Q: What surface of the target, a nucleoid-associated protein from Streptosporangiales, does this 73-residue minibinder cover?

Target sequence: MMKRDESTGDPELDRLMAEFKSNSKELSGVMEQIGDVRGQATGAGDRITVQVSSSGELTSLRIDPRAMKMGSEELAEAILDAARRATEDAARRLMDLTRPYLGEDDRQAPPRR

Starting binder: NSSISREKYLKALKILYDEAEAGPLMRALGKEIIKSLPENDEKLMNKQIELFLMKMGISEERFVEVVKKVLAE

In silico complex, binder last:
Amino acid sequence: MMKRDESTGDPELDRLMAEFKSNSKELSGVMEQIGDVRGQATGAGDRITVQVSSSGELTSLRIDPRAMKMGSEELAEAILDAARRATEDAARRLMDLTRPYLGEDDRQAPPRR
Amino acid sequence: NSSISREKYLKALKILYDEAEAGPLMRALGKEIIKSLPENDEKLMNKQIELFLMKMGISEERFVEVVKKVLAE
Repeated sequence: MMKRDESTGDPELDRLMAEFKSNSKELSGVMEQIGDVRGQATGAGDRITVQVSSSGELTSLRIDPRAMKMGSEELAEAILDAARRATEDAARRLMDLTRPYLGEDDRQAPPRR
Repeated sequence: NSSISREKYLKALKILYDEAEAGPLMRALGKEIIKSLPENDEKLMNKQIELFLMKMGISEERFVEVVKKVLAE
């Protein structure tokens, strides 16, 4: 839903809100690319593959037919473990993708000499 | 000539972070944004604030509301 524009009553906040609007098309494009990020992990000797979205939702679960011979409790634990690792993978990918936009700052890096 | 310090923005972002309903990935990103908010690059800081609001699902109206509360303290 589109937000309504409002004056804040504070000149600096008004300037900030105007800056947000000025950059909104470009930023929305970047956000869509970030939204496409998926995290992935495997479990049960690669017989389980889990994929999660950038919001952490489970978006794909593949279970090799041979994994269906596991007990139900063991299978459930393997899936949960893979999902946790897939979430960690997605977080790393999100951070890597956003780094140029979030201000990777060479000027603050320690000197190499 | 800014009247709103980085410290004030950080305080506001931390309040918004605590109240936001976001999944673990977006929360990890939001925490990283707060941690790395620049001191000396206002344009970059503004981009990071905007990214924070969009990914944490925080309206601009709520952001302004919280910043005003921080300024009034």

A: It covers a largely hydrophobic, helical surface. The binder's third and fourth helices lie along the target's Leu13, Leu16, Met17, Phe20, Leu27 and Met31. Its second helix meets the target's Ser54, Leu94 and Thr98, while both the second and third reach Leu102. The structures and binding effects described here may be plausible, but all are computed, not measured.

Q: Take the starting binder as the reference, to be replaced whenever a design is predicted to beat it. What does Met26 to Glu do?

A: The modelled interface improves. Met26, in the second helix, rests against the target's Ser54 and Leu94, whereas Glu makes no lasting contact. Elsewhere, the binder's Leu25 picks up the target's Ser55, Leu29 trades Thr98 for Met95, and Glu42 forms a salt bridge with Arg15, though Leu51 leaves Tyr101. Any benefit may therefore be indirect. Glu26 enters the reference.

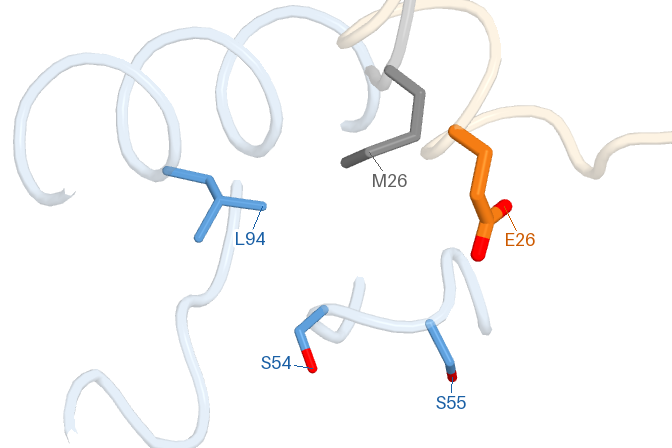
Met26 to Glu near the target's Ser54, Ser55 and Leu94, with the old side chain gray, the new one orange and target residues blue. Here and below, any dashes link polar atoms that lie close in one sampled model; the description keeps to bonds found in a majority of the models.

Q: What about Met54 to Lys, in the third helix?

A: Predicted binding is about the same. Met touches the target's Leu27, and Lys touches both Leu27 and Met31, its long carbon stem presumably standing in for methionine. The binder's Glu42 loses its salt bridge. Met54 stays.

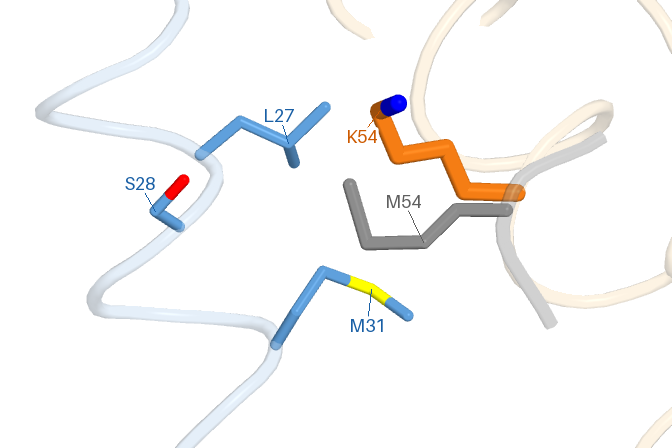
Met54 to Lys, with the target's Leu27, Ser28 and Met31.

Q: And Ile4 to Met, in the opening loop?

A: The calculation has no real preference. Ile4 lies against the target's Glu12 and Leu13 and makes a backbone hydrogen bond to Glu12. Met keeps none of this, but the binder's Ser5 now hydrogen-bonds to Glu12, suggesting that the loop can settle in more than one way. Ile4 remains.

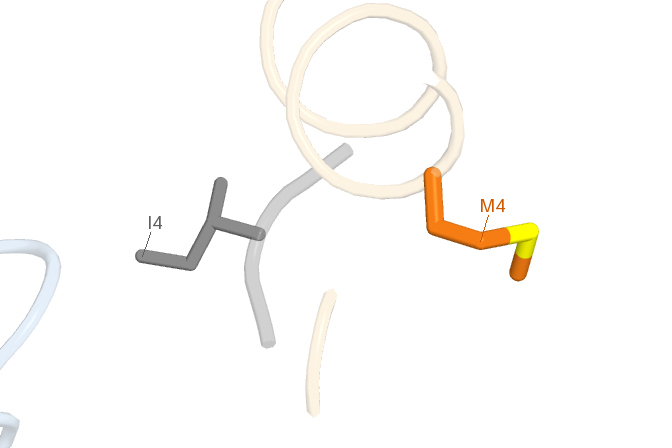
Ile4 to Met, with the old binder laid onto the new pose and no target residue close enough to draw.

Q: How does Gln48 to Ala fare?

A: It gives a better predicted binder. Gln48, in the third helix, contacts the target's Met95, while Ala only grazes Tyr101. The binder's Ile33 and Pro38 now meet the target's Leu102, as Leu44 and Lys47 let go of it, and Ser36 gains a backbone-to-backbone hydrogen bond with Gly103. The binder's Leu25 loses Ala90. A smaller side chain plausibly lets the target's Leu102 and Gly103 settle against the end of the second helix. Ala48 is carried forward.

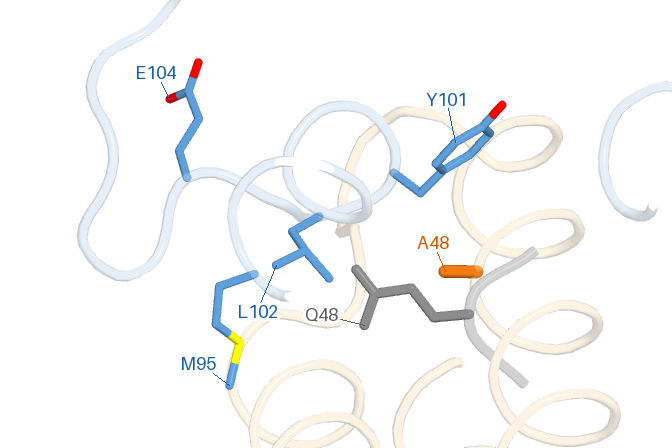
Gln48 to Ala, with the target's Met95, Tyr101, Leu102 and Glu104.

Q: What happens with Lys68 to Asp, in the fourth helix?

A: This design is expected to be a much weaker binder. Lys68 lies along the target's Thr8 and Leu13 and hydrogen-bonds to the Thr8 backbone. With Asp, the complex cannot be placed reliably, so its contacts are unknown. Asp is shorter, cannot donate that bond and may be repelled by the target's nearby Asp10, but these are inferences. The reference keeps Lys68.

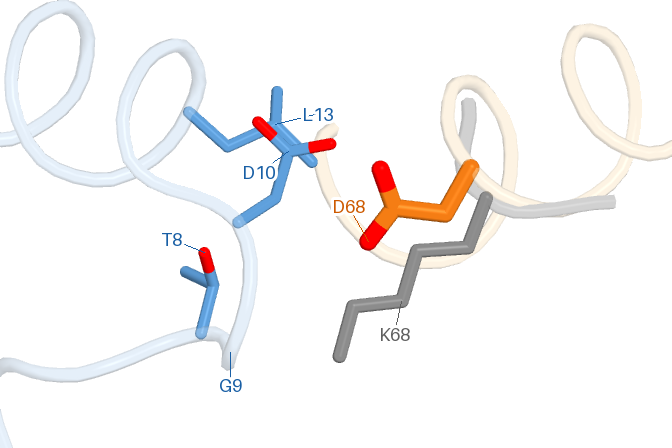
Lys68 to Asp, with the variant laid onto the earlier design's pose beside the target's Thr8, Gly9, Asp10 and Leu13.

Q: What comes of Lys55 to Val, in the third helix?

A: The substitution is expected to help. Lys reaches the target's Met31 and Ile34, and Val touches only Met31. Despite that shorter reach, a compact nonpolar residue may suit this greasy patch because it avoids holding a charge there. Val55 joins the reference.

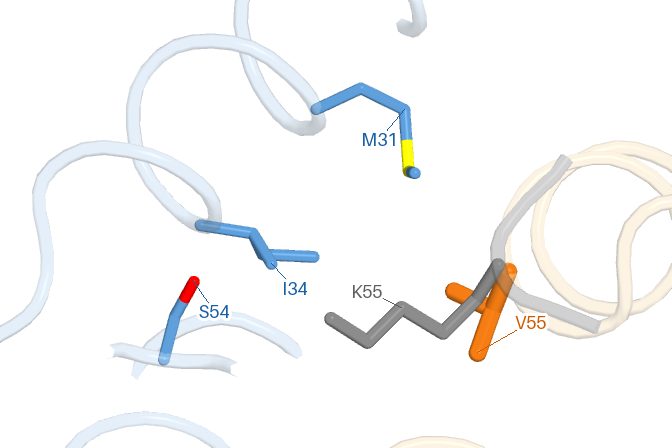
Lys55 to Val, with the target's Met31, Ile34 and Ser54.

Q: And Glu42 to Asp, in the same helix?

A: The modelled interface neither improves nor deteriorates appreciably. Glu42 forms a salt bridge with the target's Arg15 but also sits near the like-charged Glu12. The shorter Asp engages neither, so attraction and repulsion may be lost together. The binder's Glu60 also leaves the target's Met17. Glu42 is retained.

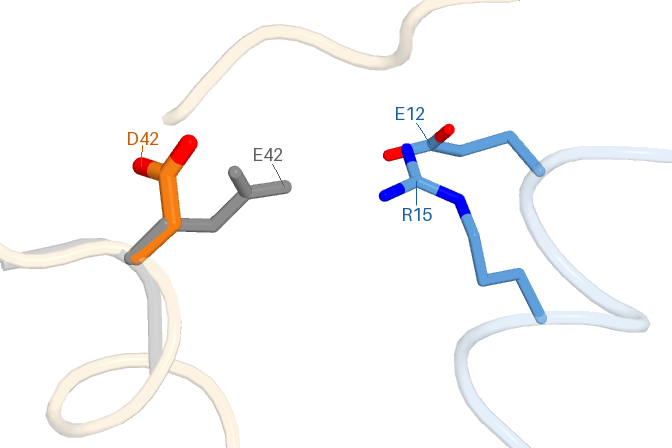
Glu42 to Asp, with the target's Glu12 and Arg15.

Q: What is the effect of Ala48 to Ile?

A: It makes a poorer predicted binder. Where Ala just brushes the target's Tyr101, Ile contacts Leu102, as does the binder's Leu44. However, the binder's Pro38 loses Leu102 and Gly103, and Ser36 loses its backbone bond to Gly103. The added bulk seems to undo the arrangement that alanine allows, so Ala48 stays.

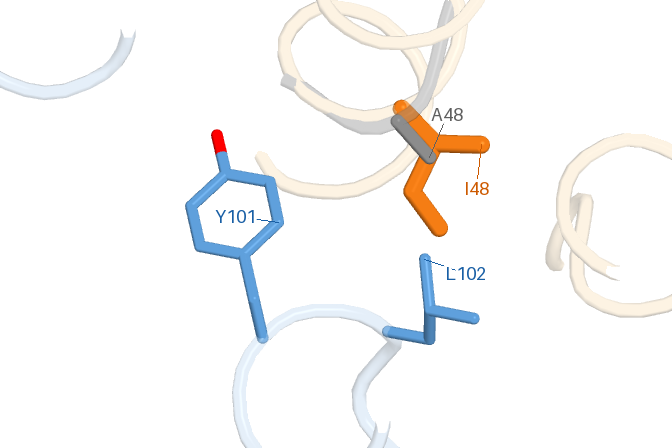
Ala48 to Ile, with the target's Tyr101 and Leu102.

Q: How about Ser36 to Phe, in the second helix?

A: Expected binding hardly moves. Both residues touch the target's Leu102 and make the backbone hydrogen bond with Gly103. That bond needs no particular side chain, and the ring finds no new partner, which may explain the tie. The reference keeps Ser36.

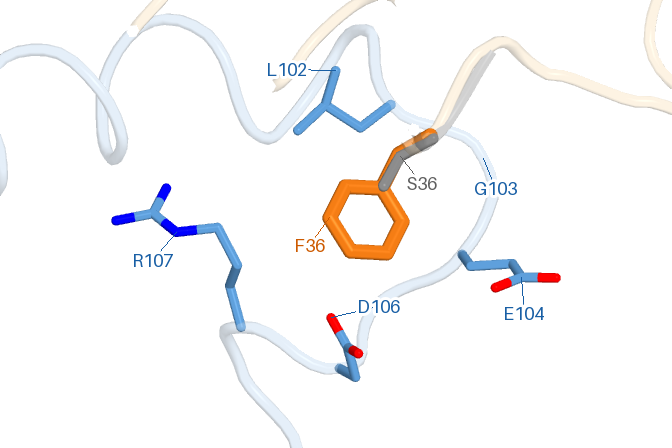
Ser36 to Phe, with the target's Leu102, Gly103, Glu104, Asp106 and Arg107.

Q: What do Asn1 to Met and Glu50 to Ala do together?

A: The pair is disfavored by the calculation. Neither residue at the binder's tip holds a steady target contact. In the third helix, Glu50 spans the target's Phe20 and Leu27, while Ala reaches only Phe20. The binder's Met54 gains the target's Ser24, but Ile4 loses Leu13, Asn46 loses Leu16 and Val64 loses Thr8. Poorer coverage of Leu27 is a possible cause, though the two effects cannot be separated. Neither substitution is kept.

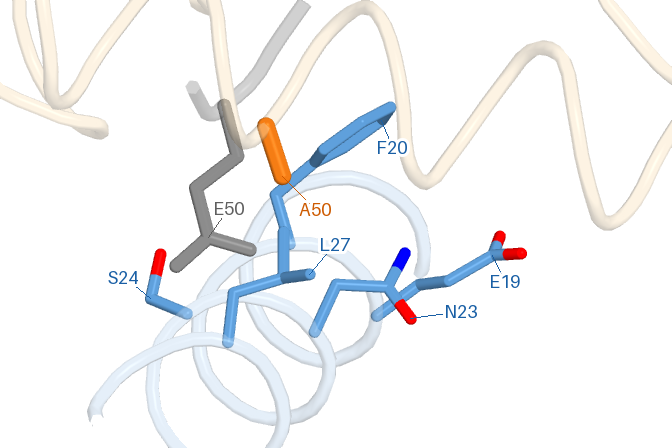
Glu50 to Ala, with the target's Glu19, Phe20, Asn23, Ser24 and Leu27.

Q: And Phe63 to Leu, in the fourth helix?

A: The design is predicted to bind about as well as the reference. The ring covers the target's Leu16, Met17 and Phe20, whereas Leu keeps only Phe20. The contacts do not explain why that loss costs so little. Phe63 remains.

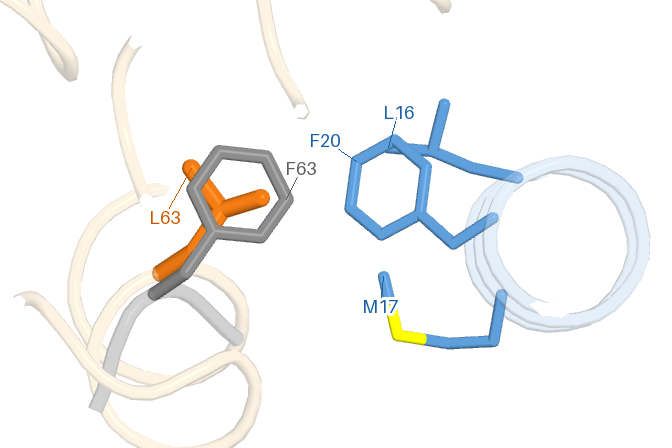
Phe63 to Leu, with the target's Leu16, Met17 and Phe20.

Q: What does Leu29 to Val do in the second helix?

A: It is expected neither to help nor to hurt. Leu29 meets the target's Leu94, Met95 and Thr98, and Val gives up Met95. The binder's Ile33 takes over from Leu51 in touching Thr98. A smaller hydrophobic residue appears adequate, but Leu29 stays.

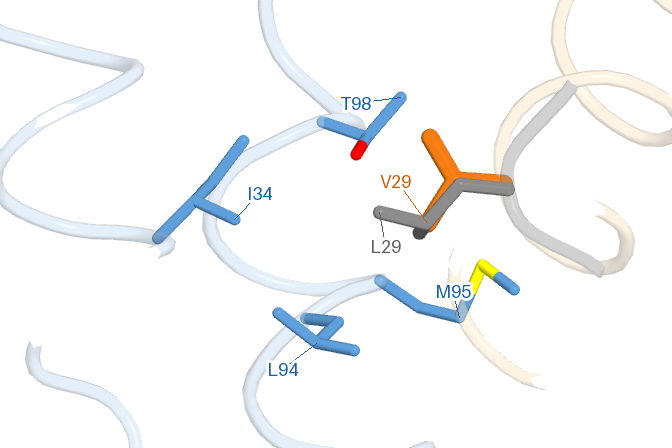
Leu29 to Val, with the target's Ile34, Leu94, Met95 and Thr98.

Q: What about Leu25 to Val, one turn away?

A: The modelled interface deteriorates. Leu25 fits among the target's Ser55, Gly56, Ala91 and Leu94, while Val retains only Ser55. Valine is probably too short to reach the nonpolar Ala91 and Leu94. Leu25 is retained.

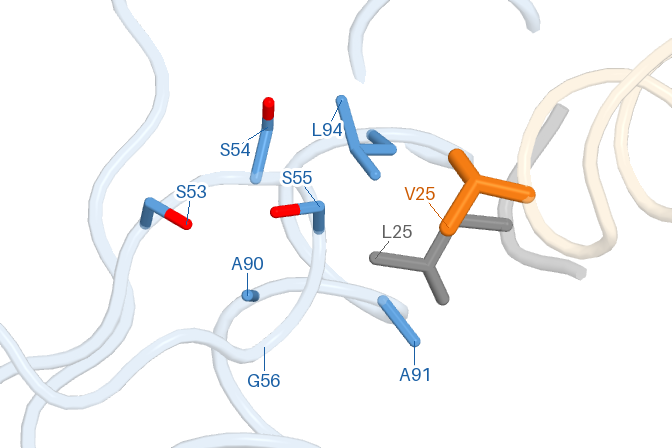
Leu25 to Val, with the target's Ser53, Ser54, Ser55, Gly56, Ala90, Ala91 and Leu94.

Q: How does Glu42 to Leu fare?

A: The calculation rates it about level with the reference. Leu makes no persistent target contact, dropping both the salt bridge to Arg15 and the close approach to Glu12. As with Asp, this suggests that the position contributes little on balance. Glu42 stays.

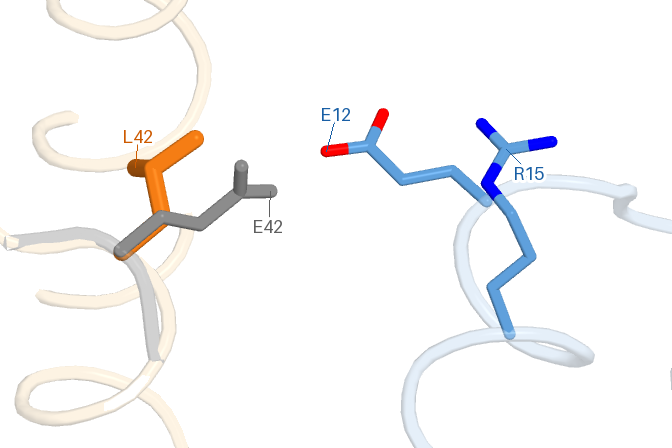
Glu42 to Leu, with the target's Glu12 and Arg15.

Q: And Glu50 to Lys?

A: Predicted binding is essentially unchanged. Lys keeps the contacts with the target's Phe20 and Leu27 and adds Ser24, while the binder's Glu60 loses Met17. Since either charge is tolerated, the carbon stem may be what counts. That would fit the result with Ala, although that design also changes Asn1. Glu50 remains.

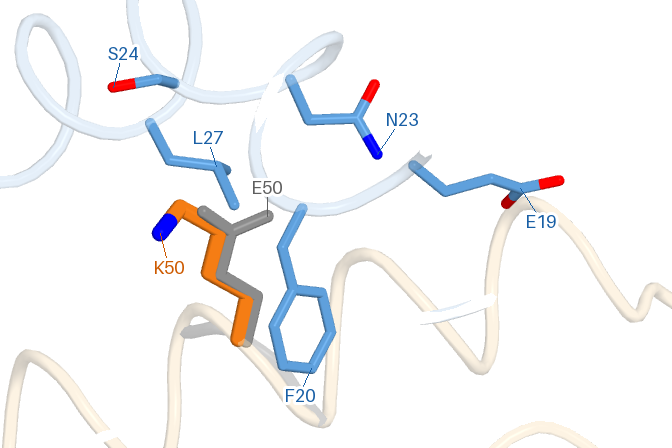
Glu50 to Lys, with the target's Glu19, Phe20, Asn23, Ser24 and Leu27.

Q: What happens with Ala48 to Tyr?

A: The result is a far poorer predicted binder. Tyr swaps alanine's light touch on the target's Tyr101 for contact with Leu102. The binder's Leu44 also gains Leu102, but Ile33 and Ser36 lose it, and Leu29 loses Thr98. New contacts from the binder's Ser3 to Glu12 and Leu25 to Ala90 evidently do not compensate. Taken with Gln and Ile, this suggests that bulk here keeps Leu102 from seating against the second helix. The reference keeps Ala48.

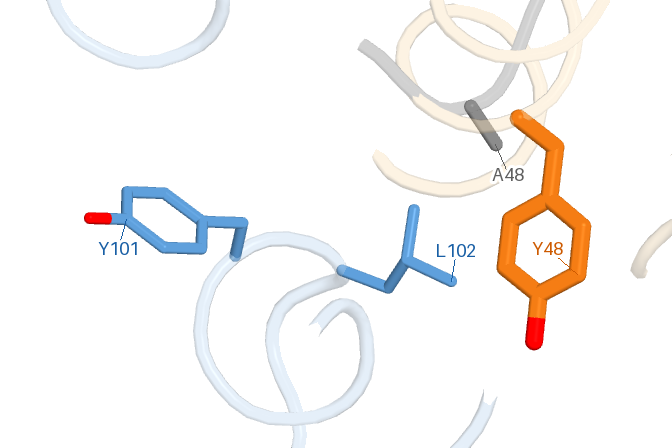
Ala48 to Tyr, with the target's Tyr101 and Leu102.

Q: What comes of Leu29 to Ile?

A: The modelled interface is about as good as before. Like Val, Ile holds the target's Leu94 and Thr98 but not Met95, and the binder's Ile33 again replaces Leu51 at Thr98. The binder's Ser2 also hydrogen-bonds to Glu12. The exact hydrophobic shape seems to matter little, and Leu29 stays.

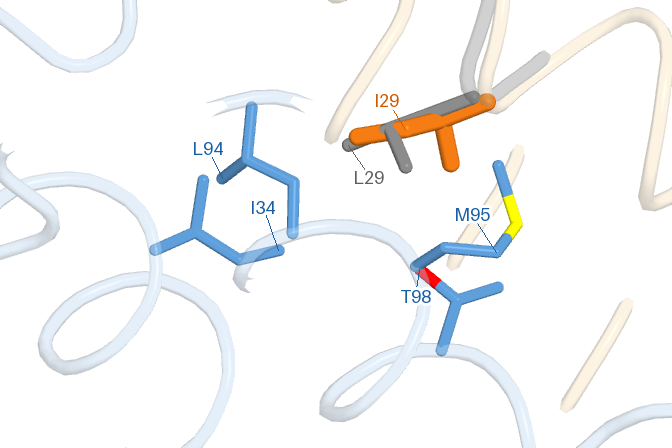
Leu29 to Ile, with the target's Ile34, Leu94, Met95 and Thr98.

Q: What do Lys14 to Arg and Glu26 to Met do together?

A: This pair is favored by the calculation. Position 14, in the first helix, has no steady target contact with either residue. Glu26 only skims the target's Ser55, whereas Met lies against the hydrophobic Ile34 and Leu94, and the binder's Leu25 loses Ser55. Methionine suits those partners, but neither substitution can be credited alone. Replacing Met26 is also favored in the starting binder, where it touches Ser54 and Leu94, so its value may depend on its surroundings. Both substitutions are kept.

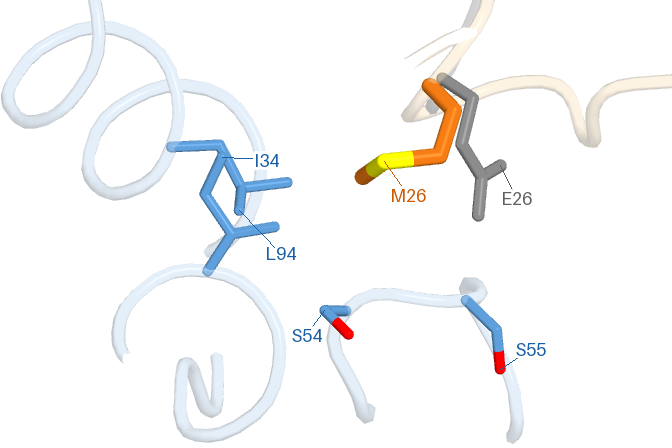
Glu26 to Met, with the target's Ile34, Ser54, Ser55 and Leu94.

Q: Which design is best overall?

A: That last one, which is expected to be a much stronger binder than the start and has a confidently modelled interface. With Met26 restored, it differs only by Lys14 to Arg, Gln48 to Ala and Lys55 to Val.

Final binder: NSSISREKYLKALRILYDEAEAGPLMRALGKEIIKSLPENDEKLMNKAIELFLMVMGISEERFVEVVKKVLAE

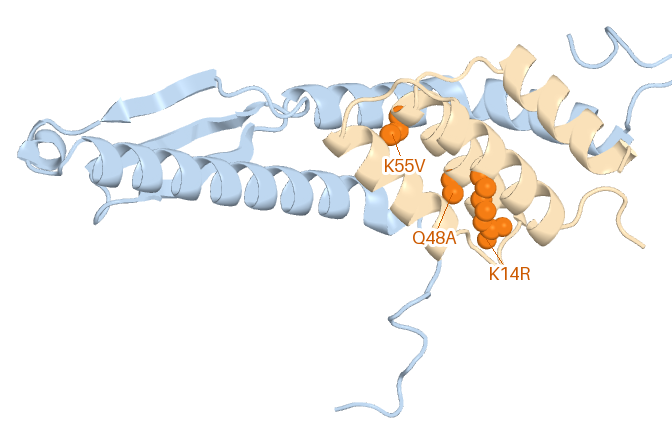
The final complex, with the target pale blue, the binder pale orange and side chains that differ from the start as orange spheres.

Q: So what does this target want from a binder?

A: The predictions favor broad hydrophobic coverage. The binder's Ile49, Leu53, Met54, Phe63, Val64 and Val67 cover the target's helical face from Leu13 to Met31, while Leu25, Met26 and Leu29 gather around Leu94. Position 25 does better with leucine's reach, whereas position 29 accepts Leu, Ile or Val. Val is preferred to Lys at 55, beside the target's Met31, and a long side chain of either charge serves at 50.

Position 48 is best kept small, apparently so that the target's Leu102 and Gly103 can meet the binder's Ile33, Ser36 and Pro38. The substitutions tried at binder positions 4, 36, 42, 54 and 63 make little predicted difference. Above all, the calculations argue against bulk at 48 and Asp in place of Lys68, and they also disfavor shortening Leu25.